Biochemist: The target is a bacterial Activator of Hsp90 ATPase homologue 1/2-like C-terminal domain-containing protein: MKISVEATILAPIEKVWRAYTTAEDIKQWNAASDDWHTTTAKVDLRVGGSFSSRMEAKNGSMGFDFAGTYTKIVENQLIEYSLGDRNVEVEFSKASEDSVTVRVTFDAESHYPIEQQQQGWQSILNNFKTFVETQ

The starting binder is a nanobody: ELQLVESGGGLVQAGGSLTVSCAASGFIFSDDPLGWSRQAPGKERELVAGIDTDGIGNYADTVKGRFTISRDNAKNTLYLQMNSLKPEDTAMYYCARIDPTVILSSDDFYWGQGTQVTVSG

Where is the site?

Structural biologist: It spans hydrophobic target residues such as Trp36, Met62, Phe64, Trp121 and Ile124, and a loop carrying Glu109, His111 and Tyr112. All structures and outcomes here are computed, not measured. Numbering is sequential along each chain, with no antibody scheme.

Biochemist: What does Val102Phe do in the binder's CDR3?

Structural biologist: The starting design has no reliable placement, so Val102 has no assignable partners. The substitution makes little predicted difference, and the placement stays uncertain.

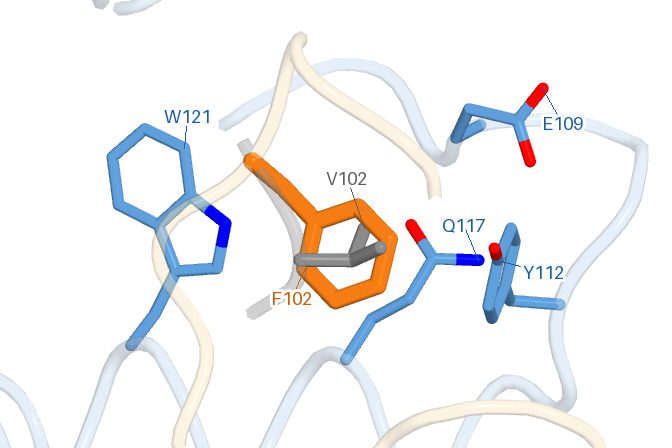
Val102Phe, with the old side chain gray, the new one orange, and target Glu109, Tyr112, Gln117 and Trp121 blue. Only one of the repeated predictions is pictured each time, with dashes for its possible hydrogen bonds; the text counts only contacts that most of the models share.

Biochemist: And Asn58Thr, in CDR2?

Structural biologist: Asn58's partners are equally unknown. This candidate comes out level in the prediction, still without a settled pose.

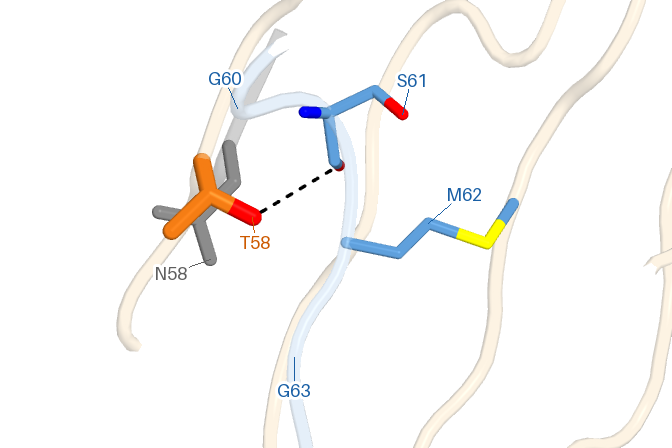
Asn58Thr with target Gly60, Ser61, Met62 and Gly63.

Biochemist: What about Ile103Pro, in CDR3?

Structural biologist: Ile103 cannot be placed either. The candidate is a far better predicted binder and becomes the parent for further substitutions. Pro103 rests against target Gly120, Trp121 and Ile124. Its ring probably restrains the loop while fitting the space that glycine leaves on the helix.

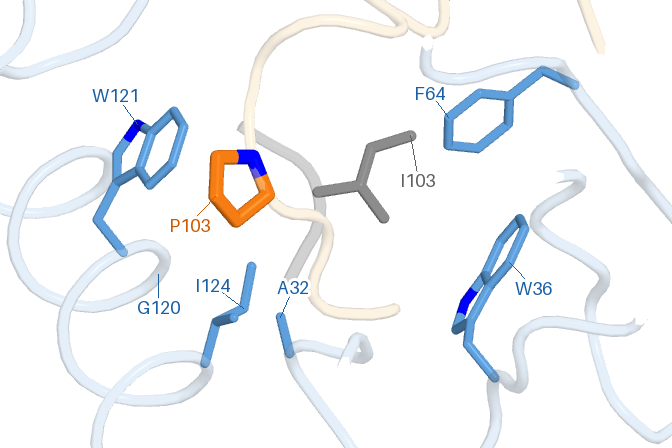
Ile103Pro with target residues including Gly120, Trp121 and Ile124.

Biochemist: How does Asp32Tyr fare, in CDR1?

Structural biologist: Asp32 makes no consistent target contact. The substitution is expected to help and joins the parent. Tyr32 has no steady partner either, so the effect may be indirect. Binder Arg97 gains a salt bridge to target Glu109, while binder Asp52 loses one to target Arg54 and binder Leu47 leaves target Trp36.

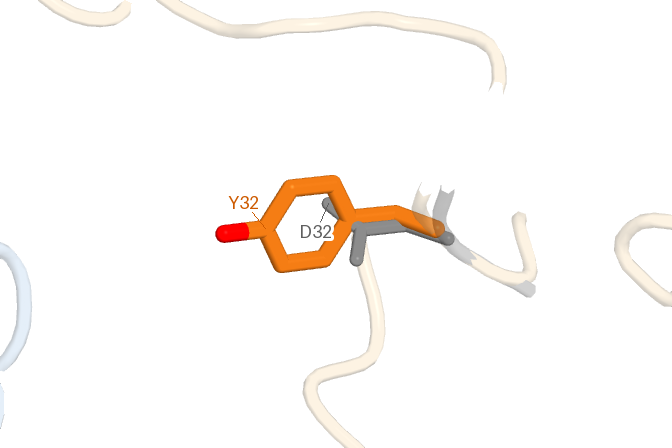
Asp32Tyr, with no target residue near enough to draw.

Biochemist: What happens with Pro100Leu/Leu104Phe, both in CDR3?

Structural biologist: Pro100 lies against target Phe64, and Leu104 against target Tyr112 and Gln116. The pair comes out far behind in the prediction. Leu100 keeps Phe64, while Phe104 moves to target Trp36, Met55 and Phe64, with a backbone hydrogen bond to target Ala32. The loop may rearrange unfavorably, but this candidate cannot assign the blame.

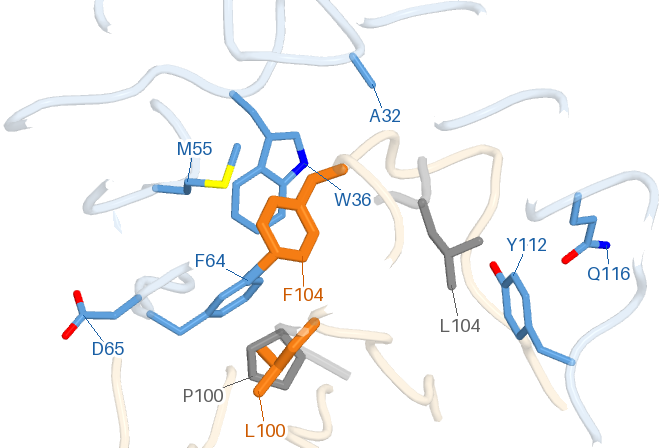
Pro100Leu/Leu104Phe with target residues including Trp36, Met55, Phe64 and Tyr112.

Biochemist: And Asp99His, in the same loop?

Structural biologist: Asp99 touches target Tyr112 and sits near the like charge of target Glu109. Histidine is predicted to be very harmful. It contacts both, but binder Val102 loses Tyr112 and binder Leu104 loses target Gln116. Aspartate may support the loop's shape despite the apparent repulsion.

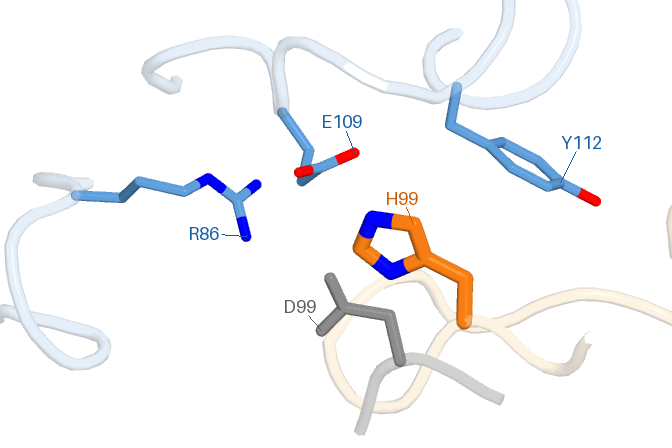
Asp99His with target Arg86, Glu109 and Tyr112.

Biochemist: What does Leu104Gln do?

Structural biologist: Leu104 meets target Tyr112 and Gln116. Glutamine is predicted to be harmless but no help, so the parent stays. It lies against target Trp36 and Phe64, while binder Ser106 and Phe109 lose Trp36. The exchanges may cancel.

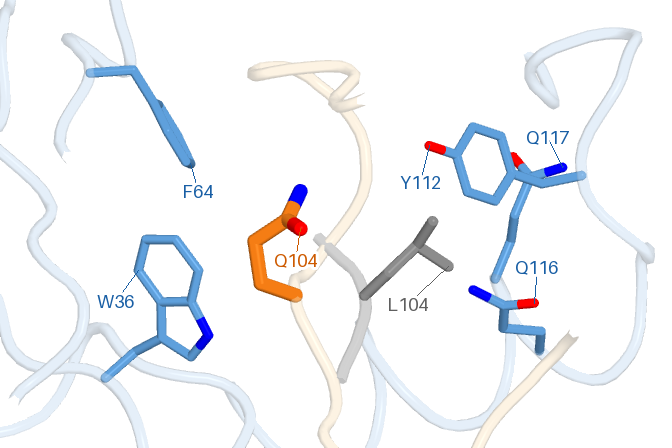
Leu104Gln with target residues including Trp36, Phe64, Tyr112 and Gln116.

Biochemist: How about Pro100Lys?

Structural biologist: Pro100 leans on target Phe64, and this substitution is expected to hurt. Lysine still reaches that ring, so the contacts offer no explanation. Losing proline's backbone restraint is a plausible cost.

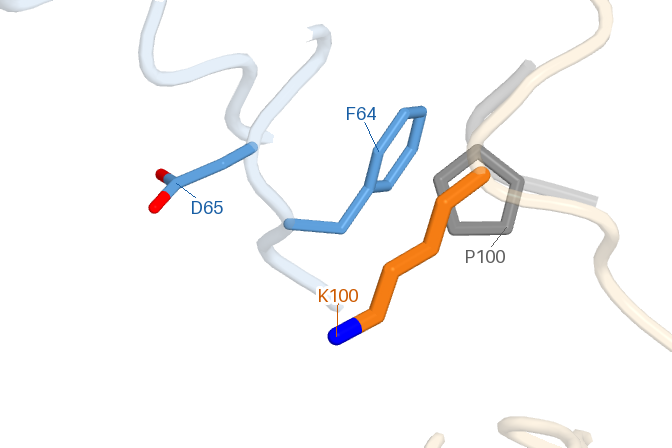
Pro100Lys with target Phe64 and Asp65.

Biochemist: And Asp108Tyr/Phe109Val, further along CDR3?

Structural biologist: Asp108 contacts target Gln116, and Phe109 target Trp36. The prediction is about even, and neither substitution is kept. Tyr108 reaches target Phe64 and Phe66, but Val109 only grazes Trp36, and binder Arg97 loses its salt bridge. New aromatic packing may offset those losses.

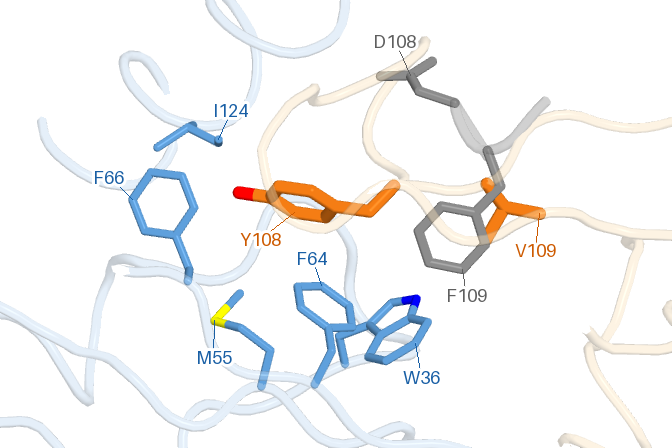
Asp108Tyr/Phe109Val, with the old binder overlaid on the new pose, beside target residues including Trp36, Phe64 and Phe66.

Biochemist: What comes of Asp99Tyr?

Structural biologist: Asp99 sits by target Glu109 and Tyr112. This candidate is a much poorer predicted binder. Tyr99 touches target Tyr112 and Gln117, the pose shifts, and binder Arg97's salt bridge breaks. As with histidine, a ring may be too bulky here.

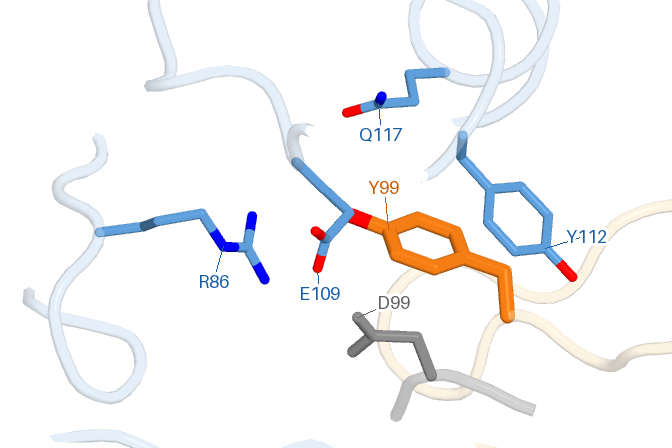
Asp99Tyr with target Arg86, Glu109, Tyr112 and Gln117.

Biochemist: What about Pro100Leu alone?

Structural biologist: Proline's partner is again target Phe64. Leucine comes out behind in the prediction. It touches target Met55 as well as Phe64, but binder Asp99 loses target Tyr112, and binder Ser106 its hydrogen bond to target Trp36, suggesting a disturbed loop. The setback is smaller than with Pro100Leu/Leu104Phe, so Phe104 probably adds harm in that pair.

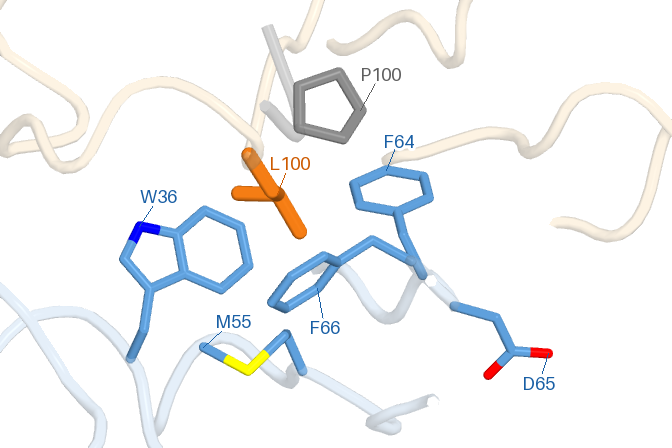
Pro100Leu with target residues including Trp36, Met55 and Phe64.

Biochemist: And Pro100Tyr?

Structural biologist: Swapping the proline on target Phe64 for tyrosine is expected to hurt badly. Tyr100 keeps that contact, but binder Ile98 loses it and binder Asp108 leaves target Gln116. Extra bulk may compound the loss of restraint.

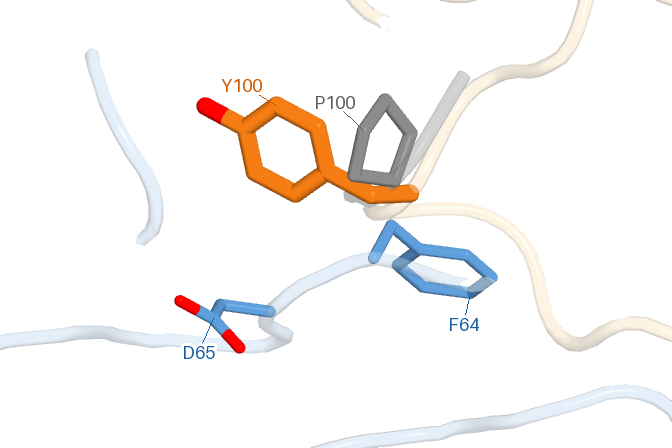
Pro100Tyr with target Phe64 and Asp65.

Biochemist: How does Ser106Asp fare, in CDR3?

Structural biologist: Ser106 hydrogen-bonds to target Asp35 and Trp36. The prediction hardly changes, and the parent stays. Asp106 loses both bonds and brings a like charge near Asp35. Framework gains may compensate: binder Ala60 touches target Asn59, and binder Asp61 forms a backbone hydrogen bond with it.

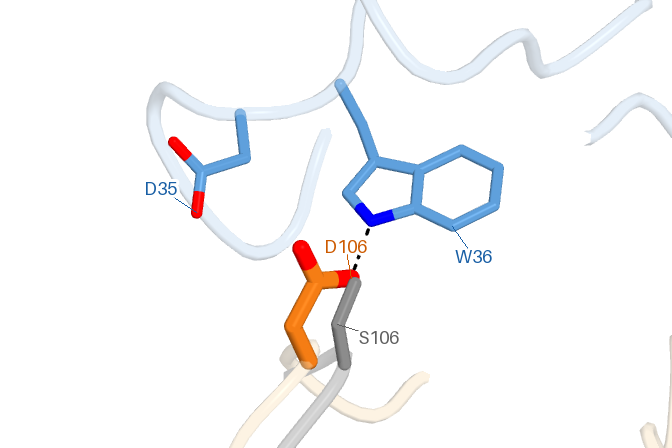
Ser106Asp with target Asp35 and Trp36.

Biochemist: What does Asp99Met/Pro100Trp do?

Structural biologist: The original residues rest on target Tyr112 and Phe64, respectively. Replacing both is predicted to be very harmful. No dependable pose remains, so contacts cannot explain it, though the result fits the sensitivity of both positions.

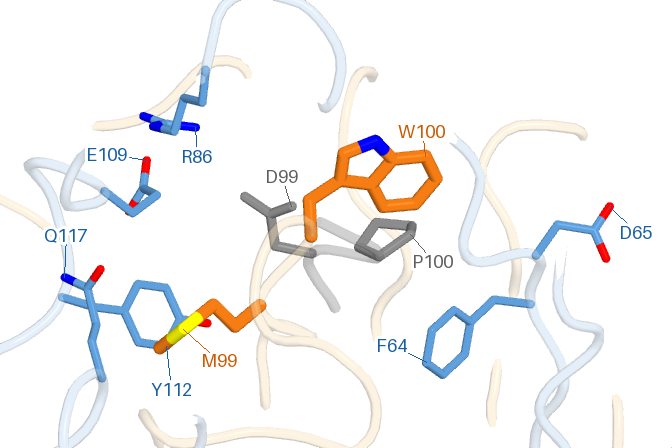
Asp99Met/Pro100Trp with target residues including Phe64, Glu109 and Tyr112.

Biochemist: And Leu34Met/Asp108Asn?

Structural biologist: Leu34, in CDR1, just brushes target Met62, while Asp108 contacts target Gln116. This candidate comes out ahead in the prediction and becomes the parent. Met34 has no steady partner, and Asn108 keeps Gln116. Binder Pro33, Leu47 and Asp61 gain contacts with target Phe64, Trp36 and Asn59, respectively, while some with target Ser61 and Gln117 disappear. The interface may settle better, but neither substitution can be credited alone.

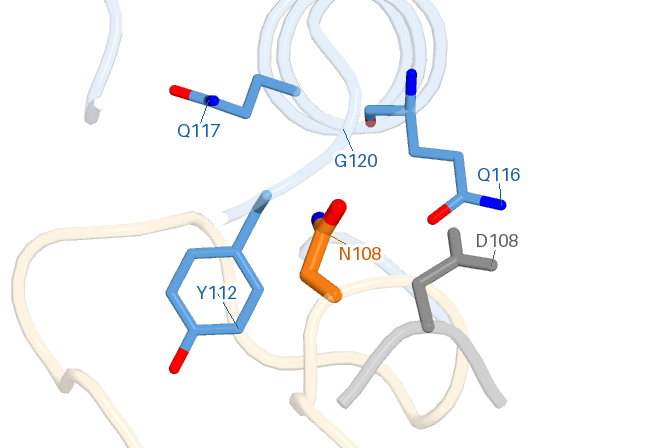
Asp108Asn with target Tyr112, Gln116, Gln117 and Gly120.

Biochemist: What about Ser105Val, in CDR3?

Structural biologist: Ser105 lightly touches target Ser33 and Trp36. Valine makes a poorer predicted binder. It meets target Ala32, but binder Pro33 trades target Phe64 for Met62, and binder Leu104 loses target Met55. A branched side chain may nudge the loop out of place.

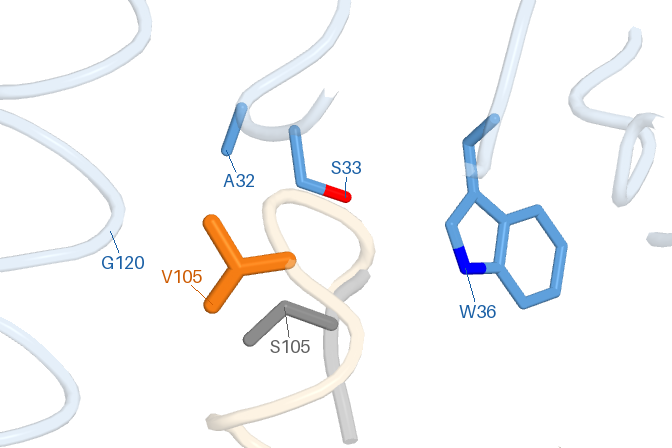
Ser105Val with target Ala32, Ser33, Trp36 and Gly120.

Biochemist: Which design is best overall?

Structural biologist: The one carrying Asp32Tyr/Leu34Met/Ile103Pro/Asp108Asn: ELQLVESGGGLVQAGGSLTVSCAASGFIFSDYPMGWSRQAPGKERELVAGIDTDGIGNYADTVKGRFTISRDNAKNTLYLQMNSLKPEDTAMYYCARIDPTVPLSSDNFYWGQGTQVTVSG

It is a far better predicted binder than the start, although confidence in its interface is only moderate.

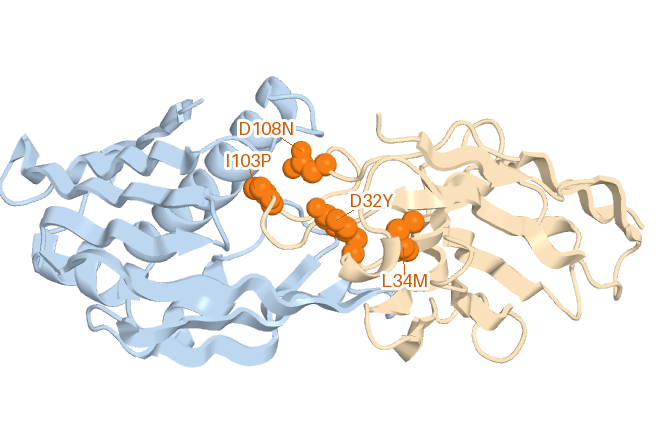
The whole final complex, with the target pale blue, the binder pale orange and the substituted side chains as orange spheres.

Biochemist: So what does this target want from a binder?

Structural biologist: The predictions favor a restrained CDR3, with Pro103 against the target helix at Gly120, Trp121 and Ile124, and Pro100 on target Phe64. Hydrophobic binder residues Leu47, Ile98, Leu104 and Phe109 cover the target's Trp36, Met55, Met62 and Phe64. On the polar side, binder Arg97 pairs with target Glu109, binder Thr101 hydrogen-bonds to target Arg86, and binder Asp99 sits against target Tyr112.

They also favor binder Tyr32 and the Met34/Asn108 pair, perhaps indirectly, and tolerate glutamine at binder position 104 or aspartate at 106. They disfavor rings at 99, valine at 105 and every replacement tried for Pro100, even when the new side chain touches more of the target.